Client: My target is an Oscillospiraceae TetR/AcrR family transcriptional regulator C-terminal domain-containing protein: MAQTTKRALAESMKKLLAKSPLDKITVKDLVEDCGVNRQTFYYHFHDVYDLVEWIFREEFANIAREEIDYGRWSEVLYRLADHLTENRALILNVYNSISHGEVTRYVNRVLRPYVAAIVEEQAKGIRVSLENRDFVTDLYTQGAAGLMCNWIETGMRRSQLLRLEKFEQAVDGSLGLVLKNFEGK

My starting minibinder is: MSKEELRKELRKAKKKFFKVDKIFIYLLMFGGSSPETEKVIEEAEKALFKLFLKILQLKKKIS

The predicted pose of the binder on its target:
Amino acid sequence: MAQTTKRALAESMKKLLAKSPLDKITVKDLVEDCGVNRQTFYYHFHDVYDLVEWIFREEFANIAREEIDYGRWSEVLYRLADHLTENRALILNVYNSISHGEVTRYVNRVLRPYVAAIVEEQAKGIRVSLENRDFVTDLYTQGAAGLMCNWIETGMRRSQLLRLEKFEQAVDGSLGLVLKNFEGK
Amino acid sequence: MSKEELRKELRKAKKKFFKVDKIFIYLLMFGGSSPETEKVIEEAEKALFKLFLKILQLKKKIS
């Protein structure tokens, strides 16, 4: 019963996001579309962002990152791309509500902890300052983010994901050499 | 540590990583821009870095 009502509100939110930016959607819009009253909405959610969080958790509850082999960049990027593709309309609408600069910042923030960990592991045994490790992390993060942002902006077609494999090859062949170039500096 | 102990530690680190990762993605997409939210995001970033690094190191030791 409670899950059925939450699911109905979620389907209404997805429908509205296909037509309007997230920041323009109100509780009034949702309850009118769903055929419930405001009290029913507030019984389940504090605000529209709380509902979007619930959708995010529900839609991604069955994607267990334990099955992802984090030893390969391509698997991480493909899993993230599959995740975004399963929610294409929501992702495109959210990105249309955010300026291009903010989209870029968001994608960089998502990727940076992973890249930083890979850089830290690859820097083992190489004397590279924290400042230069941060620079190398930013370089590779922005490279990956640029490819992801381009993929999002050009329609998130699966055929375009082959570029992520090329990116992995470039990282595998270059990261150690780049770090070595900063050794002792 | 035995390979069995390393695999147990790897599973433990992966479970914690996925919990923090879900919160991190949620806060980035929907958490707003308050200083309090930004501080939580920064803490999550640091935790994800440490957990992912631990996962990489454990996988290397097992292989």
């Amino acid at each position: 019963m409670a899950q059925t009502t939450k699911r109905a509100l979620a389907e209404s939110m997805k429908k509205l996001l296909a037509k309007s930016p997230l920041d323009k959607i109100t509780v009034k819009d949702l309850v009118e579309d769903c055929g419930v009253n405001r009290q029913t909405f507030y019984y389940h959610f504090h605000d529209v962002y709380d509902l979007v969080e619930w959708i995010f958790r529900e839609e991604f509850a069955n994607i267990a990152r334990e099955e992802i082999d984090y030893g390969r960049w391509s698997e991480v990027l493909y899993r993230l791309a599959d995740h975004l593709t399963e929610n294409r309309a929501l992702i495109l609408n959210v990105y249309n509500s955010i300026s291009h600069g903010e989209v870029t910042r968001y994608v960089n923030r998502v990727l940076r902890p992973y890249v930083a960990a890979i850089v830290e592991e690859q820097a083992k045994g190489i004397r590279v300052s924290l400042e230069n490790r941060d620079f190398v992390t930013d370089l590779y993060t922005q490279g990956a983010a640029g490819l992801m942002c381009n993929w999002i902006e050009t329609g998130m077609r699966r055929s375009q994901l082959l570029r992520l494999e090329k990116f992995e090859q470039a990282v595998d062949g270059s990261l150690g050499l780049v770090l070595k170039n900063f050794e002792g500096k | 540590m035995s390979k069995e102990e390393l695999r147990k530690e790897l599973r433990k680190a992966k479970k914690k990583f996925f919990k923090v990762d879900k919160i991190f993605i949620y806060l980035l997409m929907f958490g707003g821009s308050s200083p309090e939210t930004e501080k939580v995001i920064e803490e999550a970033e640091k935790a994800l870095f440490k957990l992912f690094l631990k996962i990489l190191q454990l996988k290397k030791k097992i292989s």

Where do they meet?

Consultant: Two binder helices cover a mostly helical target surface, including Y106, R109, P113, Y114 and E121, plus the loop around Y70. All structures and effects here come from computational predictions of the interface, not measurements.

Client: What happens to binding if we go with F17L/F30M/I41W/K59I in the binder?

Consultant: Predicted binding gets much weaker, with no reliable placement. The step removes aromatic rings from beside target Y70, Y114 and F56, and a salt bridge to D69. Any of these could matter.

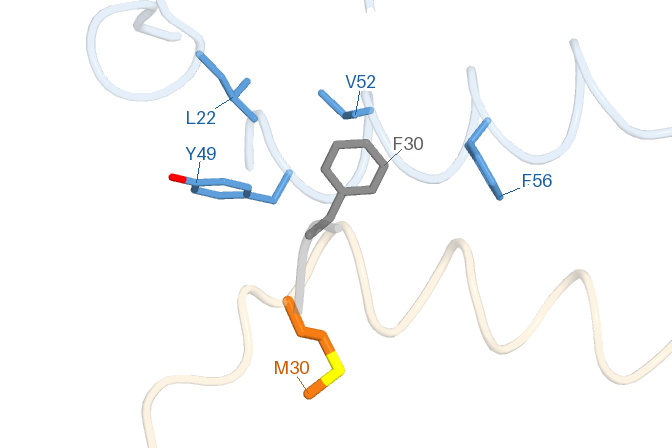
F30M near target Y49 and F56, overlaid on the earlier pose, with the old side chain gray, the new orange and target residues blue. The close-ups each come from a single predicted structure, whose polar contacts are dashed; the text follows the consensus of the predictions, so the two can differ.

Client: Would F24W/L28P/L48I/K59R be a stronger or weaker candidate?

Consultant: Far weaker, the prediction suggests, and its position is uncertain. Binder L28 lies against target Y106, R109 and V110, and proline there could disrupt the first helix, though the other mutations may contribute.

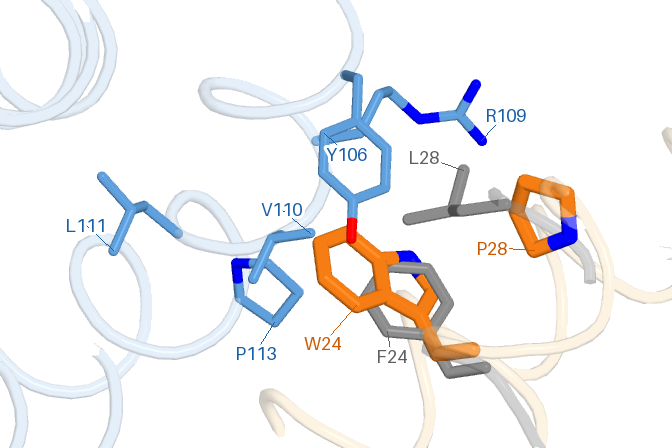
F24W/L28P overlaid on the earlier pose, near target Y106, R109, V110 and P113.

Client: How does F18I/Y26L/F49E/K60R look?

Consultant: Poor; modelled binding deteriorates, and no dependable pose emerges. Binder F18 loses its ring beside target A64 and R65, while F49E puts an acid near target E120. Repulsion is possible, but unproven.

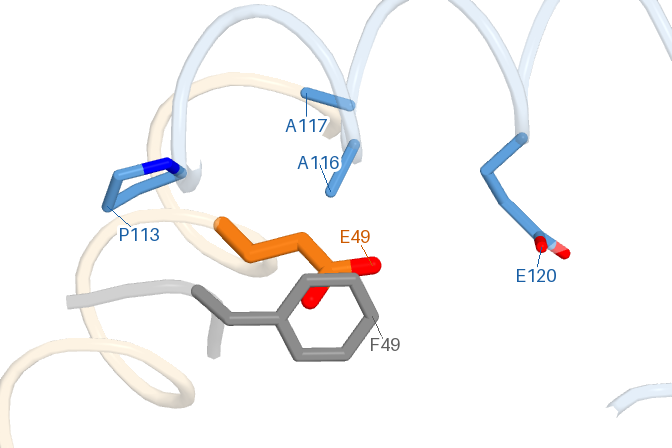
F49E beside target A116, A117 and E120.

Client: Would F49A outcompete the starting design?

Consultant: Yes, it is predicted to win by a wide margin. The phenylalanine rests on target A116, A117 and E120; alanine meets P113 instead, and the binder shifts. Binder I25 reaches target A61, and L28 and M29 gain backbone hydrogen bonds to R105 and R57, although D21 loses its bond to Y114. The bulky ring may obstruct a better fit. We carry F49A forward.

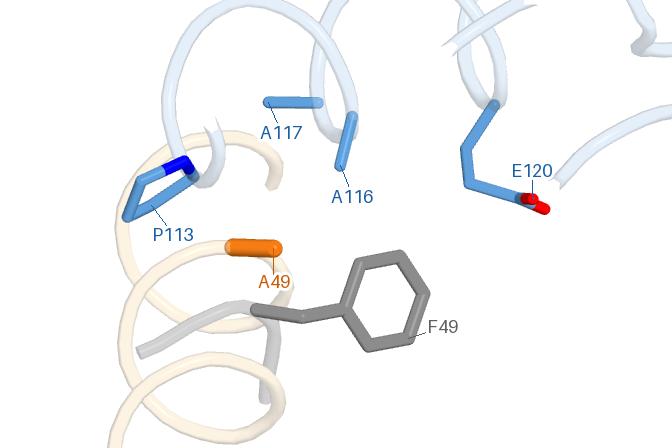
F49A beside target P113, A116, A117 and E120.

Client: Is A13V/D21Q/F24H/I41L a weaker or stronger partner than that?

Consultant: Stronger, it appears from the modelling. Binder Q21 restores the hydrogen bond to target Y114, perhaps through its longer reach, and L41 settles against R109. H24 only grazes the target, and V13 makes no lasting contact. Credit can't be divided, and all four stay.

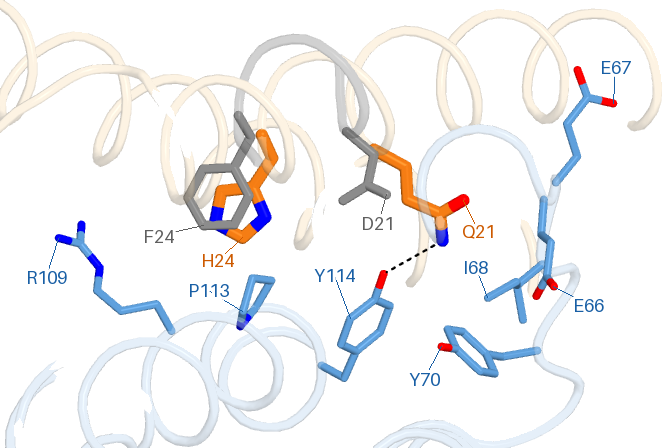
D21Q/F24H with target E67, Y70, R109, P113 and Y114.

Client: What does V40K/L53Y do to the strength of the complex?

Consultant: It is predicted to strengthen it. Binder L53 touches target E121, whereas tyrosine spans A117, E120 and E121, its polar-tipped ring plausibly suiting this partly charged patch. Binder Q57 and K60 also gain polar bonds to E121. Position 40 has no steady contact, though an indirect effect is possible. This becomes the best design so far.

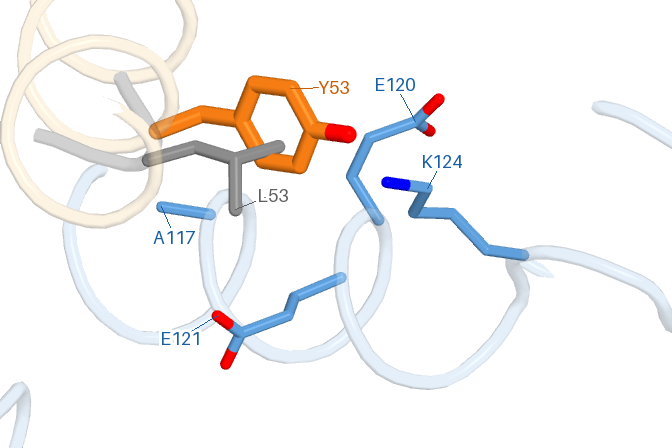
L53Y beside target A117, E120 and E121.

Client: What happens if we add K22R/L28E/L41F/L56W?

Consultant: Expected binding drops sharply, and the docking becomes uncertain. Charge replaces binder L28's hydrophobic contact with target Y106 and R109, while larger rings at 41 and 56 may crowd the interface.

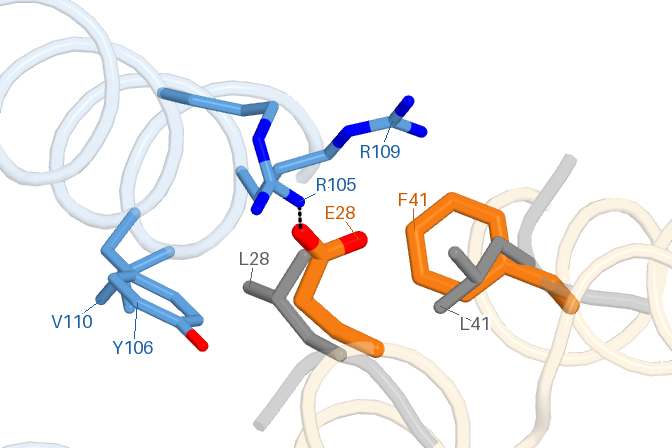
L28E/L41F near target R105, Y106 and R109.

Client: Would F52D be a stronger or weaker candidate?

Consultant: Much weaker, by prediction, with no trustworthy pose. Binder F52 nestles among target Y70, R72, W73, Y114 and A117. A small, charged aspartate probably can't fill that aromatic pocket and is costly to bury.

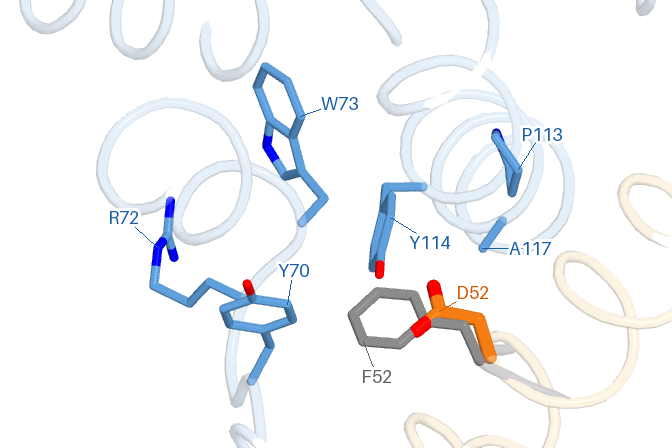
F52D overlaid on the earlier pose, among target Y70, W73 and Y114.

Client: How does K22A/H24I/L48K/Q57L look?

Consultant: Very poor; predicted binding falls steeply, and placement is unresolved. The binder gives up K22's salt bridge to target E67 and Q57's hydrogen bond to E121, and puts a charge where L48 meets P113. The losses may add up.

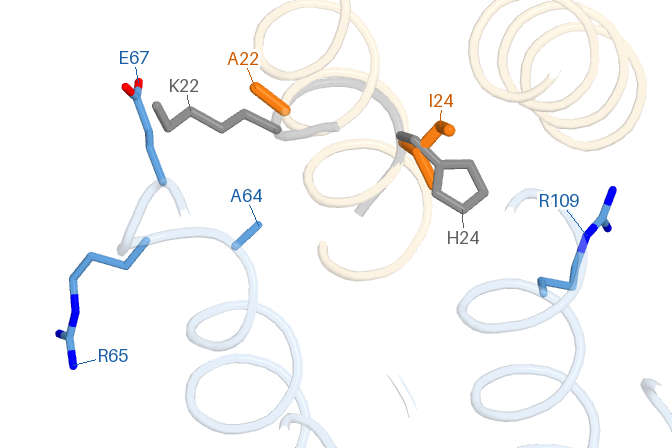
K22A/H24I overlaid on the earlier pose, near target E67 and R109.

Client: Would F18H/F30L/E45L/A49L outcompete the best design so far?

Consultant: No, it is expected to lose badly, lacking any convincing pose. Binder E45 forfeits its salt bridge to target R109, two contacting phenylalanines go, and bulk returns at 49, possibly undoing the earlier fit.

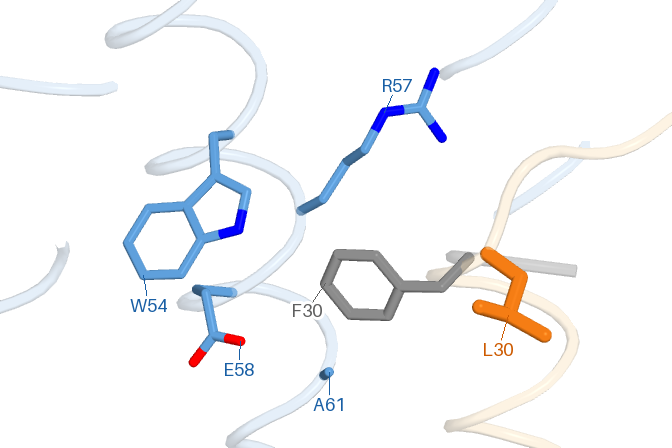
F30L overlaid on the earlier pose, near target R57 and E58.

Client: Is F18M a weaker or stronger partner?

Consultant: Weaker, the model suggests. Binder F18 covers target E67 and I68; methionine keeps only E67, and binder K22's salt bridge disappears. A broad ring seems to support this loop better than a flexible chain.

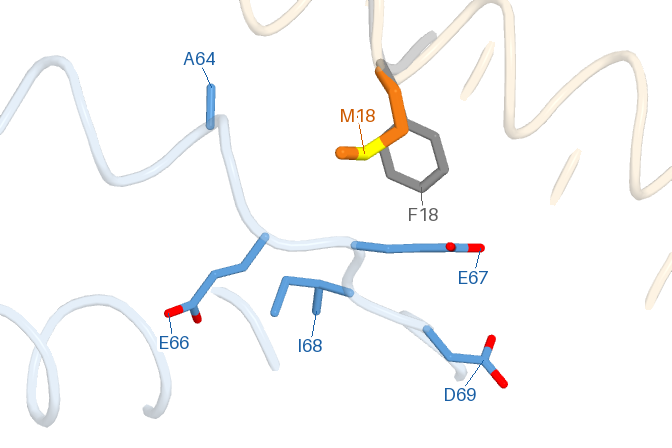
F18M beside target E67 and I68.

Client: What does I25L/M29F do to the complex?

Consultant: It weakens it in the prediction. Binder I25 contacts target F60, A61, I63 and A64, but leucine retains only A64. F29 adds V110 yet loses the backbone hydrogen bond to R57. Shape seems to matter beyond hydrophobicity, though either mutation could be responsible.

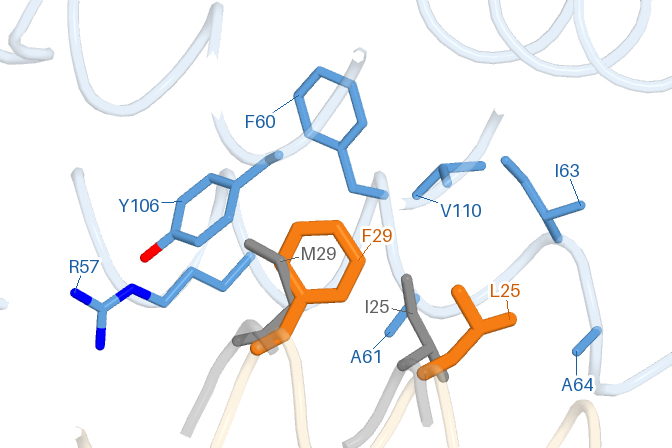
I25L/M29F among target R57, F60, A64 and Y106.

Client: What happens with E45L alone?

Consultant: Computed binding gets weaker. Leucine still touches target P113 but cannot form the salt bridge to R109, and binder L41 loses that arginine too. The negative charge probably helps hold R109 in place.

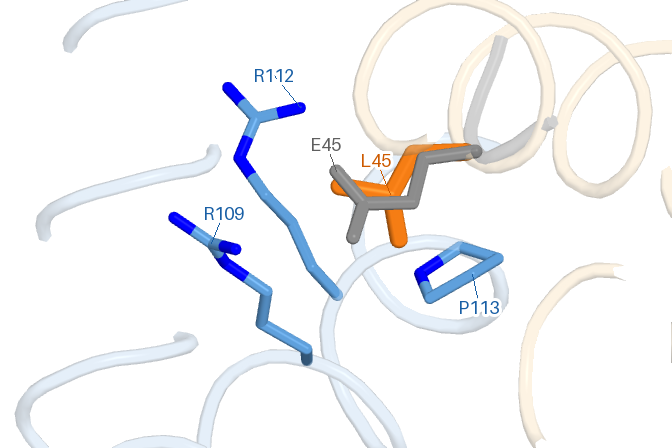
E45L near target R109 and P113.

Client: Would Q21M be a stronger or weaker candidate?

Consultant: Weaker, it seems from the prediction. Methionine keeps the contact with target A64 but loses the hydrogen bond to Y114. With similar length but no amide, it suggests that polarity matters here.

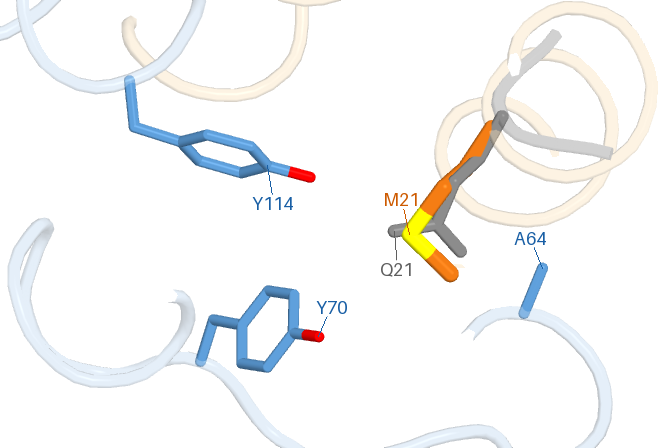
Q21M beside target A64 and Y114.

Client: How does M29K look?

Consultant: Poor; modelled binding declines. Binder M29 lies against target R57, F60, A61 and Y106. Lysine hydrogen-bonds to the backbone of R57, E58 and F60, but keeps only Y106 for packing. Those bonds probably don't repay burying a charge.

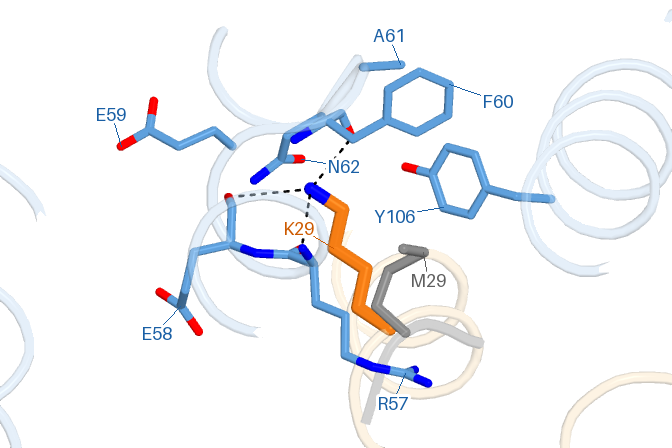
M29K among target R57, E58, F60 and Y106.

Client: Would M29F/F52M outcompete the best design so far?

Consultant: No, it is predicted to lose heavily. F29 preserves methionine's contacts, while M52 loses target R72 and W73. Together with F52D, that points toward the missing ring at 52, although this step doesn't isolate it.

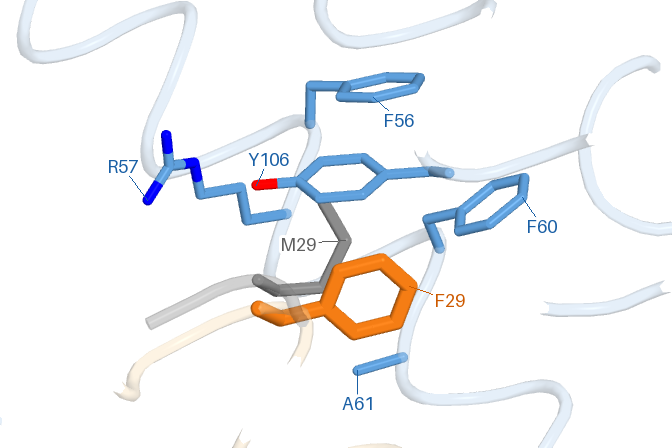
M29F among target R57, F60, A61 and Y106.

Client: Which design comes out best overall?

Consultant: The one carrying A13V/D21Q/F24H/V40K/I41L/F49A/L53Y, with a confidently modelled interface and predicted binding far better than the start: MSKEELRKELRKVKKKFFKVQKIHIYLLMFGGSSPETEKKLEEAEKALAKLFYKILQLKKKIS

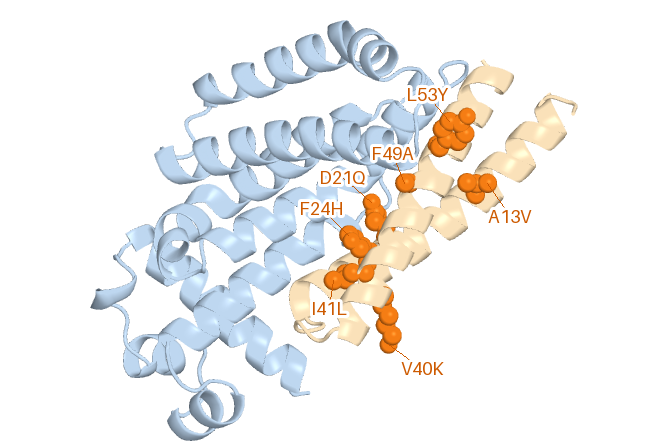
The final complex, target pale blue and binder pale orange, with changed side chains as orange spheres.

Client: What does this target want from a binder?

Consultant: The predictions favor phenylalanine at binder 52 for the target's Y70, W73 and Y114 pocket, another at 18 against the loop, and hydrophobic I25 and M29 around target F60. Binder 49 does best small. They also favor an amide at 21 for target Y114 and an acid at 45 for R109. Less directly, they support leucine at 28 and 41, tyrosine at 53, and lysines facing target E67, D69 and E121.

They argue against charge at binder 29 or 52, bulk at 49, hydrophobic replacements at 21 or 45, and probably proline within a contacting helix.